Student: The target is Enterocin A Immunity, from Enterococcaceae: MKDIKILKTQYQILLDNLIHYGDKSNIPQIQTIKYILNLLDSNPDMTQIKTMNESLYPPRGGLGEFYVWDDDYDKRIDLNEPIDKAKSITWEILMKD

The starting nanobody, numbered sequentially, is: QVQLVESGGGLVQAGGSLRLSCAASGFTFSKNMMWWYRQAPGKEREWVAAINSLGTLLWYADSVKGRFTISRDNAKNTVYLQMNSLKPEDTAVYYCNVKDPGAFSPSNEYWGQGTQVTVSA

Computed backbone of the complex, before any changes:
């Protein structure tokens, strides 16, 4: 379905950015997103994926506090826009409808 | 109109227990993560506990681990905070909170009015 395709694209964006810009504290989110992508490739249980998505956002750390810092304001916006979009799109698909 | 109403606060001696409730309305409670925060006089609001939509993931601040338990009843649209082994430093106004951590926006974050917890030595 088109939601599965959108989810795969957006989780791949998050994964690529976590690998490139993240640190050791983001390893759990990287592992979780890899597992989500594998589930989306086959017989996905959407309740399981919703719960795994929630686990990406602990009250401290996780994706909620993941951002890419740059001293240049315009660069900082450009670097974080796809990350912020991917968080929002995946949350909207999984958690709002 | 999202509404969150906390209750169950009060005065208790150190070592005692209280159970806080937060009744929720105006949104699909069972699809939302829920948080408890607290604010002591003259201090910034601090996070205490969180629970995912199904109640299968629970998080606690280090200062309350082992003493506080968050739970929810999705049939009653209510989140709870069981507070045991209370200490004077737990004295604060306790707030429940709902937000969308993936779709960050202040317009999607809601707070209750709070309930006062006072722990006497």
């Amino acid at each position: 379905m088109k939601d599965i395709k959108i989810l795969k694209t957006q989780y791949q964006i998050l994964l690529d950015n976590l690998i490139h810009y993240g640190d050791k504290s983001n390893i759990p989110q990287i592992q979780t997103i890899k597992y989500i992508l594998n589930l989306l490739d086959s017989n996905p249980d959407m309740t399981q994926i919703k719960t795994m998505n929630e686990s990406l956002y602990p009250p401290r750390g996780g994706l909620g506090e993941f951002y890419v810092w740059d001293d240049d304001y315009d660069k900082r916006i450009d670097l974080n826009e796809p990350i912020d979009k991917a968080k929002s799109i995946t949350w909207e698909i999984l958690m709002k409808d | 109109q999202v509404q969150l109403v906390e209750s169950g606060g009060g005065l208790v001696q150190a070592g005692g227990s209280l159970r806080l409730s937060c009744a929720a309305s105006g949104f699909t409670f069972s699809k939302n993560m829920m948080w408890w925060y607290r604010q002591a006089p003259g201090k910034e609001r601090e996070w205490v506990a969180a629970i995912n939509s199904l109640g299968t993931l629970l998080w606690y601040a280090d200062s309350v681990k082992g003493r506080f338990t968050i739970s929810r009843d999705n049939a009653k649209n209510t989140v709870y905070l069981q507070m045991n082994s209370l200490k004077p430093e737990d004295t604060a106004v306790y707030y429940c909170n709902v937000k969308d951590p993936g779709a960050f926006s202040p317009s999607n974050e809601y707070w209750g009015q709070g309930t006062q917890v006072t722990v006497s030595a």

Tutor: All structures and binding outcomes here are computed predictions, and none has been measured.

Student: What does S53T+D100K do to the nanobody? In CDR2, S53 hydrogen-bonds to target E54. In CDR3, D100 lies against target W91, hydrogen-bonds to it and forms a salt bridge with target K96.

Tutor: It is predicted to weaken binding greatly, and no reliable bound structure emerges. Lysine would put a positive charge beside target K96, and threonine's extra methyl may crowd target E54. Either could be responsible.

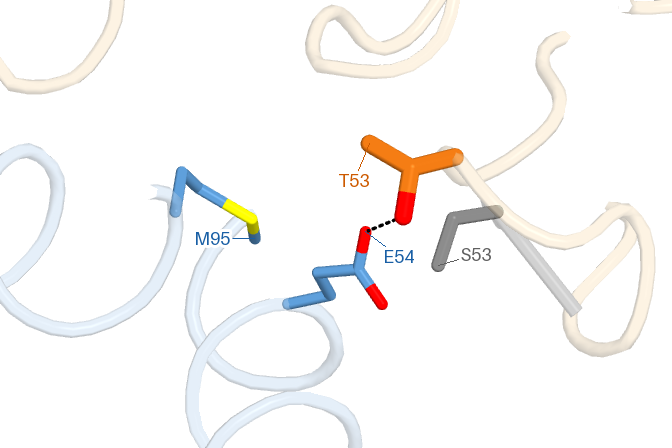
S53T near target E54 and M95, with the old side chain gray, the new one orange and target residues blue. Only one of the repeated predictions is pictured each time, with dashes for its possible hydrogen bonds; some don't hold up in repeat predictions, and the text doesn't count them.

Student: What about K31R+L54I+G102F? K31, in CDR1, grazes target M95 and K96, L54 grazes target T47 and T51, and G102 makes a backbone-to-backbone hydrogen bond with target S88.

Tutor: That variant comes out far behind in the prediction, with its placement uncertain. The first two substitutions are conservative, so I suspect the rigid ring replacing glycine close to the target's helix.

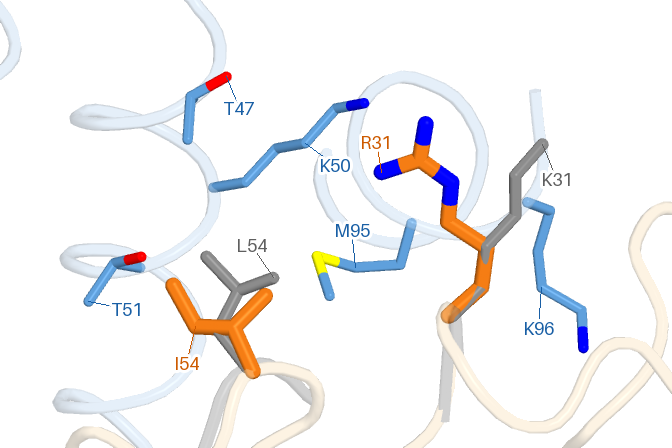
K31R and L54I overlaid on the parent pose, near target T47, T51, M95 and K96.

Student: And K31V+N52R+G102Y? Besides changing 31 and 102, it replaces N52, which rests against target E54 and hydrogen-bonds to it.

Tutor: A large predicted loss, without a dependable pose. Arginine might seem a natural partner for glutamate, but it may be too long for the space asparagine fills. The tyrosine could also be hard to accommodate.

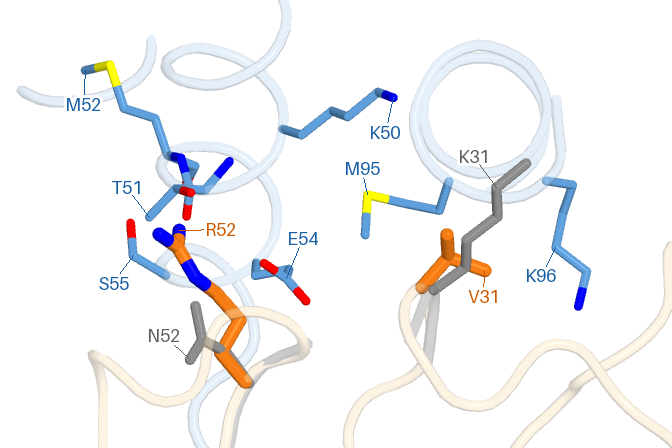
N52R and K31V overlaid on the parent pose, near target K50, E54, M95 and K96.

Student: How does S53R+L54M+D100T fare? S53 bonds to target E54, L54 has only glancing contacts, and D100 engages target W91 and K96.

Tutor: It is much less likely to bind, by the model, which finds no convincing arrangement. Threonine cannot keep the salt bridge, and arginine probably cannot reproduce serine's short-range hydrogen bond.

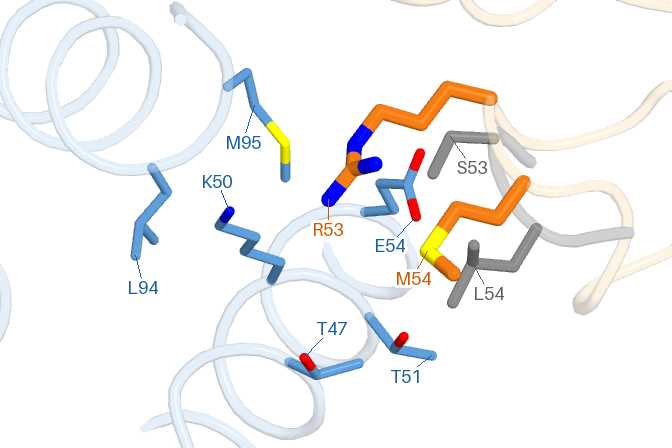
S53R and L54M near target T47, K50, T51 and E54.

Student: What happens with M33L+A50V+S53N? M33 in CDR1 lies against target E54 and W91, A50 in CDR2 against target P59, and S53 bonds to target E54.

Tutor: The modelled interaction gets much weaker, and the complex is poorly defined. All three new side chains are branched, which may cause crowding where the old ones fit closely.

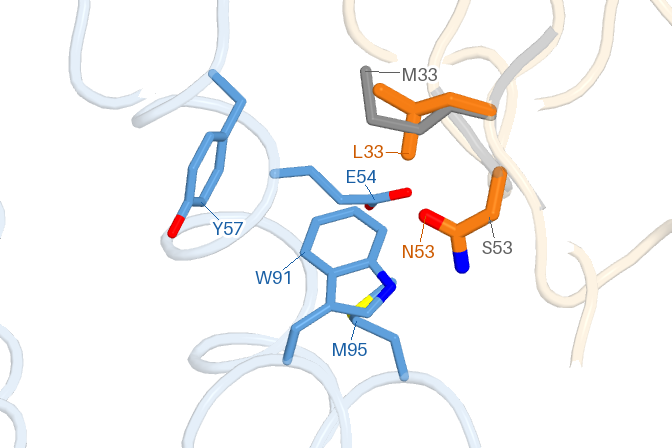
M33L and S53N overlaid on the parent pose, near target E54, Y57 and W91.

Student: Consider N52T+P101L+G102L. N52 bonds to target E54, P101 sits against target Y57 and W91, and G102 bonds to the backbone of target S88.

Tutor: The prediction puts it far behind and cannot place it with confidence. Threonine may not reach target E54, while replacing proline and glycine together could reshape CDR3.

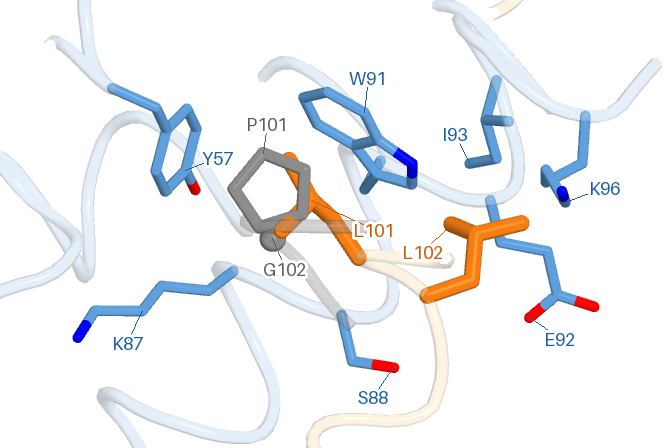
P101L and G102L overlaid on the parent pose, near target Y57, S88 and W91.

Student: What of S53A+L54W+L57F? S53 bonds to target E54, L54 brushes target T47 and T51, and L57 rests on target T51, E54 and S55.

Tutor: Binding is predicted to weaken sharply, with no trustworthy pose. Alanine lacks serine's hydrogen-bonding hydroxyl, and the aromatic rings may be too bulky for this polar helix face.

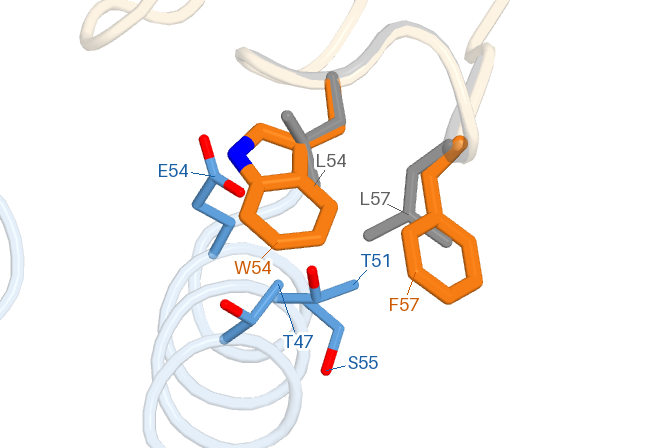
L54W and L57F overlaid on the parent pose, near target T47, T51, E54 and S55.

Student: And L54V+P101S? L54 only skims the target, while P101 meets the rings of target Y57 and W91.

Tutor: This is a large predicted loss, and the binding geometry is unresolved. Serine offers those rings little nonpolar surface, which seems a likelier cause than shortening a peripheral leucine.

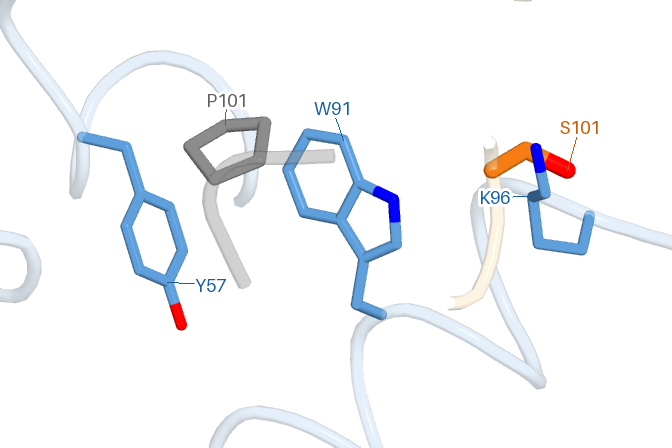
P101S overlaid on the parent pose, near target Y57 and W91.

Student: How about T56S+P101M+S105P? T56 grazes target T51, P101 lies against target Y57 and W91, and S105 has no consistent contact.

Tutor: It comes out ahead in the prediction and becomes the parent sequence. M101 keeps the contacts with both rings, S56 still grazes target T51, and P105 brushes target Y67 and D84. The nanobody's F104 gains contact with target Y57 and K87, and its K31 with target D97. Meanwhile D100 loses its hold on target W91, and G102 its backbone-to-backbone bond. Flexible methionine and stiff proline may together reseat CDR3, but neither can be credited alone.

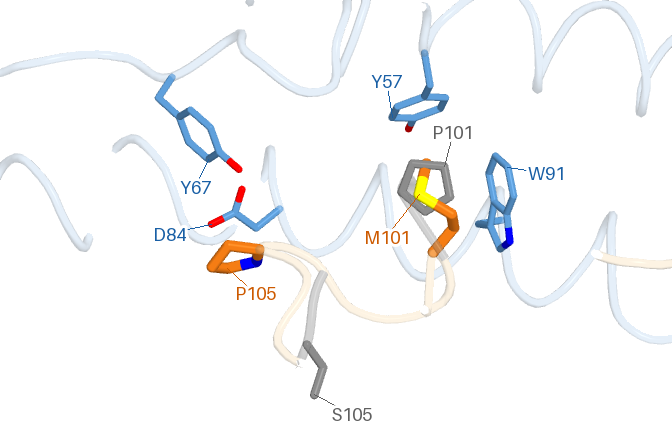
P101M and S105P near target Y57, Y67, D84 and W91.

Student: From that parent, what does L57F+P105R do? L57 rests on target T51, E54 and S55, and P105 lightly touches target Y67 and D84.

Tutor: The modelled interaction becomes far weaker, with no settled pose. Phenylalanine may again be too broad at 57, and removing proline could loosen CDR3, whatever arginine might offer target D84.

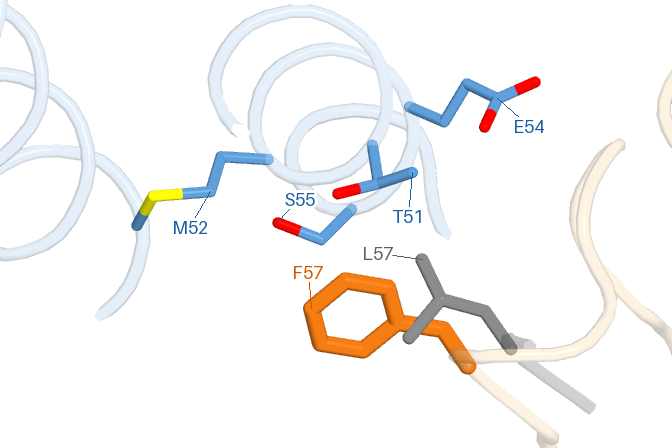
L57F near target T51, E54 and S55.

Student: What about S53A+F104I+P106D? S53 bonds to target E54, and P106 skims target Y67. F104 contacts target Y57, D84, K87 and S88, with a backbone hydrogen bond to S88.

Tutor: By the model it is far less likely to bind, and its position is uncertain. It gives up a hydroxyl and a well-contacted ring, and may bring a negative charge near target D84. Any of these could contribute.

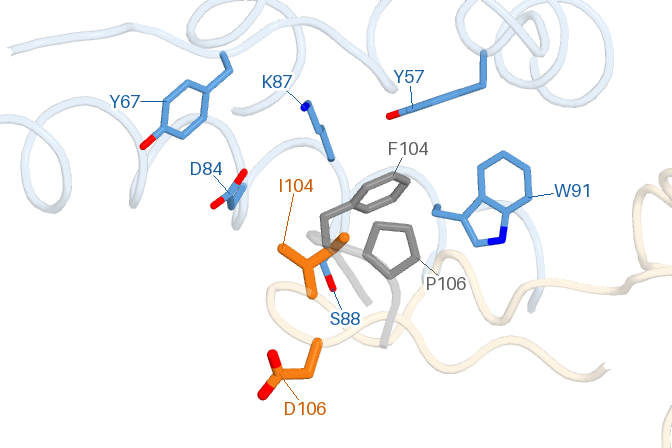
F104I and P106D near target Y57, Y67, D84, K87 and S88.

Student: And L57I+F104Y? L57 lies along target T51, E54 and S55, and F104 spans target Y57, D84, K87 and S88.

Tutor: It is predicted to strengthen binding, so both substitutions enter the parent sequence. I57 keeps target T51 and S55 but leaves E54. Y104 shifts onto target D84 and K85, giving up its backbone hydrogen bond. These contacts do not readily explain the gain.

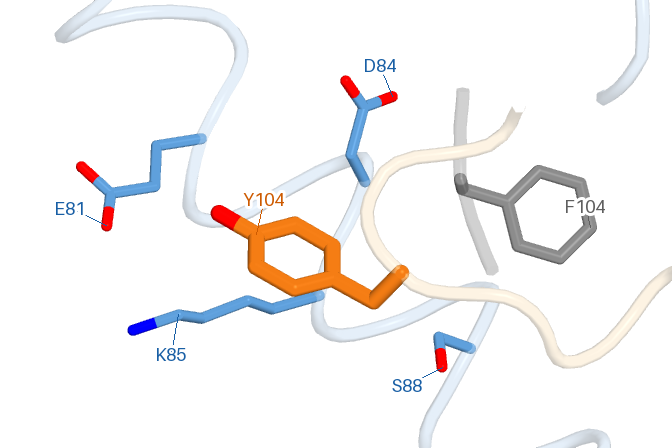
F104Y near target D84, K85 and S88, with the old binder overlaid on the new pose.

Student: What does N52D+S53K+G102D do? N52 and S53 both bond to target E54, and in this parent G102's backbone bonds to target S88.

Tutor: It falls far behind in the prediction, lacking a reliable pose. Aspartate at 52 would replace a hydrogen-bond donor with a charge that repels target E54. Lysine may be too long at 53 to compensate.

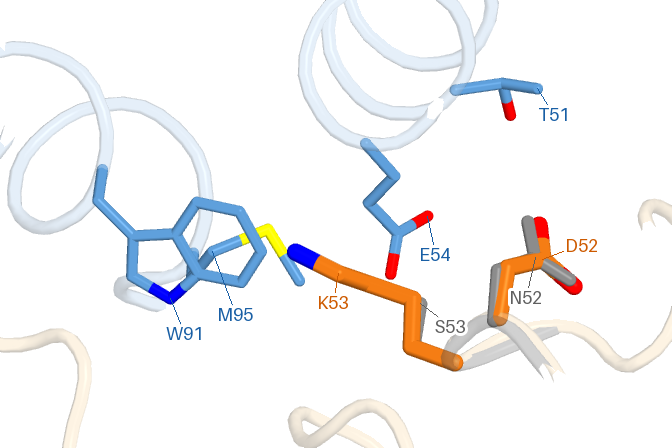
N52D and S53K overlaid on the parent pose, near target T51, E54 and M95.

Student: How does K31I+S56G+G102D compare? K31 brushes target M95, K96 and D97, S56 grazes target T51, and G102 bonds to target S88.

Tutor: Another large predicted loss, with no clear bound structure. Removing lysine near target D97 and adding aspartate not far from target E92 could both be unfavorable against this acidic region.

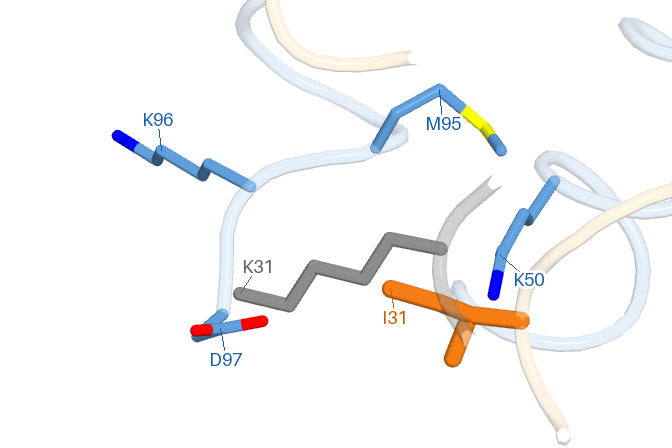
K31I near target K50, M95, K96 and D97.

Student: And N52K+S53D+S56A? N52 and S53 hold target E54, while S56 just reaches target T51.

Tutor: Predicted binding is much weaker, and the model cannot settle on a pose. Aspartate at 53 would face a like charge, and lysine may not fit at 52. I infer that target E54 suits small, neutral hydrogen-bond donors.

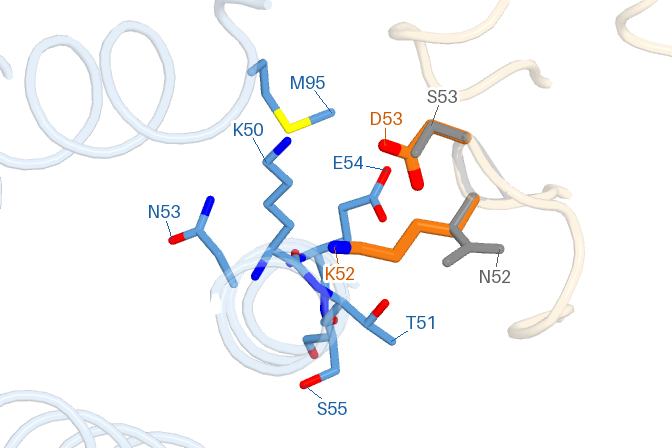
N52K and S53D overlaid on the parent pose, near target K50, T51 and E54.

Student: What happens with M101I+G102N+P106F? M101 lies against target Y57 and W91, G102 bonds to target S88, and P106 now rests on target D84.

Tutor: The modelled interaction weakens greatly. Neither I101 nor N102 keeps a stable contact. F106 meets target W91, and Y104 moves from target D84 and K85 to Y57, K87 and W91, while the nanobody's M33 loses W91. CDR3 seems to rearrange, with its aromatic residues making poor replacements for methionine.

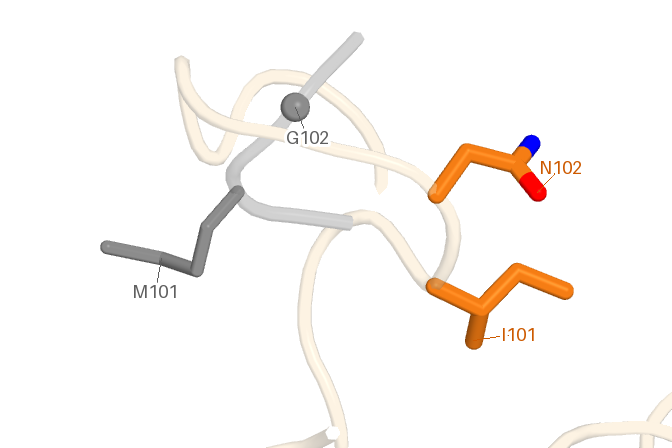
M101I and G102N, with the old binder overlaid on the new pose and no target residue close enough to draw.

Student: What about L54M+S56N+Y104I? L54 skims target T47 and T51, S56 skims T51 too, and Y104 lies on target D84 and K85.

Tutor: This variant is less likely to bind, by the model, though the drop is less severe. M54 settles against target T47, N56 still grazes target T51, and I104 contacts target D84 and S88. Both variants with isoleucine at 104 lose, suggesting that a flat ring covers this surface better.

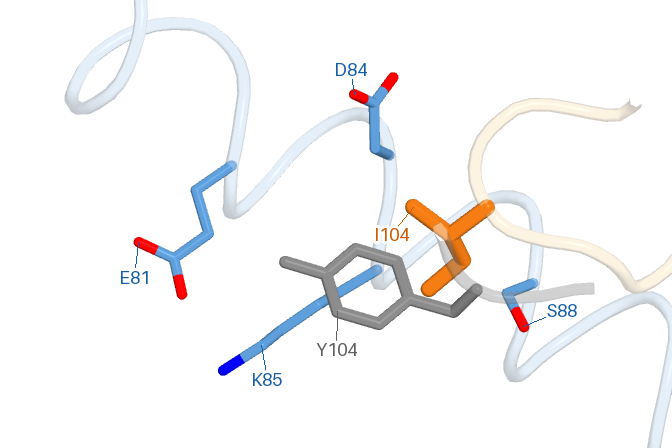
Y104I near target D84, K85 and S88.

Student: And G102R+A103N+Y104F? G102's backbone bonds to target S88, A103 grazes the same residue, and Y104 rests on target D84 and K85.

Tutor: That is a predicted gain, and it becomes the parent sequence. R102 keeps the backbone bond and stretches across target W91, E92 and M95, while N103 only grazes target S88. The restored F104 contacts target Y57, D84 and K87 and regains its backbone bond to target S88. The nanobody's K31 now hydrogen-bonds to target K50 and to the backbone of target M95, also resting against M95.

So glycine is not essential at 102. Arginine's long, flexible chain and positive charge may suit a surface bearing tryptophan and glutamate, where the other replacements tried are shorter or stiffer. Its own share of the gain is not isolated.

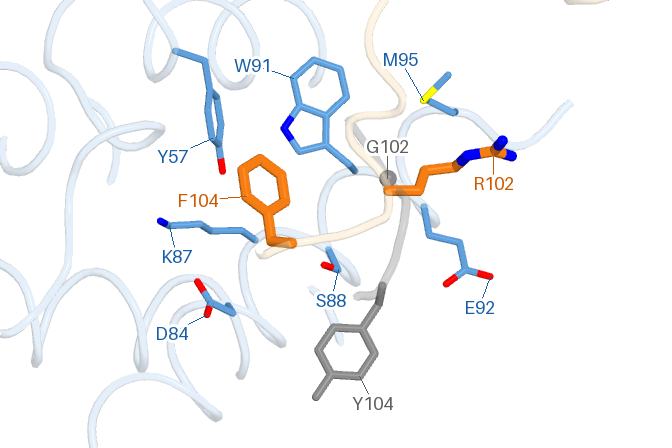
G102R and Y104F near target Y57, K87, S88, W91, E92 and M95, with the old binder overlaid on the new pose.

Student: What does M33R+S53N+N103V do? M33 lies against target E54 and W91, S53 now bonds to target K50 as well as E54, and N103 skims target S88.

Tutor: It is predicted to weaken binding substantially, leaving no credible pose. Arginine may bury a charge where methionine fits, and asparagine may disturb serine's hydrogen bonds.

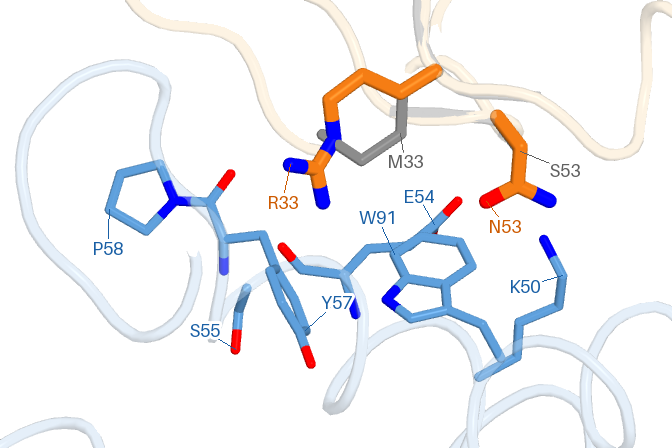
M33R and S53N overlaid on the parent pose, near target K50, E54, Y57 and W91.

Student: Which design is best overall?

Tutor: The one carrying T56S+L57I+P101M+G102R+A103N+S105P. It comes out far ahead of the start in the prediction, with a confidently modelled interface.

Its sequence is: QVQLVESGGGLVQAGGSLRLSCAASGFTFSKNMMWWYRQAPGKEREWVAAINSLGSILWYADSVKGRFTISRDNAKNTVYLQMNSLKPEDTAVYYCNVKDMRNFPPSNEYWGQGTQVTVSA

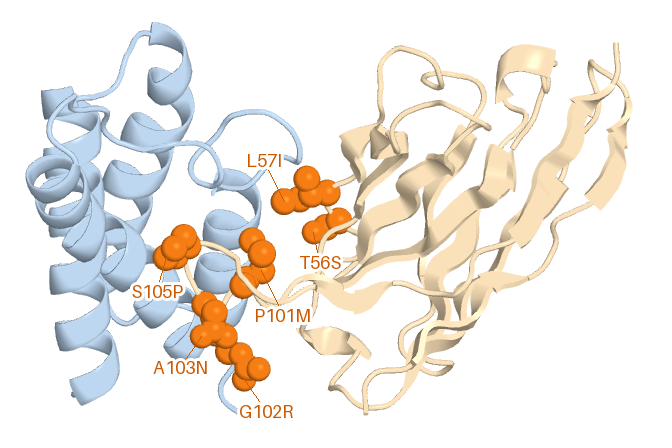
The whole final complex, with the target pale blue, the binder pale orange and side chains that differ from the start as orange spheres.

Student: So what does this target want from a binder?

Tutor: The predictions favor small, neutral hydrogen-bond donors facing target E54, supplied by N52 and S53. They favor flexible methionines at 33 and 101 against target W91, with M101 also reaching target Y57. Along the same helix as W91, they favor a long, positive R102 over target E92 and M95, and an aromatic ring at 104 near target D84, with P105 beside it. The backbones of R102 and F104 both bond to target S88.

At the edges, the nanobody's K31 forms a salt bridge with target D97, and its aliphatic I57 covers target T51 and S55. Its W35, W47 and W59, never varied, gather around target P59.

The predictions argue against replacing 52 or 53, especially with charged residues, and against phenylalanine at 57, isoleucine at 104, small or branched side chains at 101, and aromatic or acidic ones at 102. Every variant combines substitutions, so these preferences are inferences from shared patterns.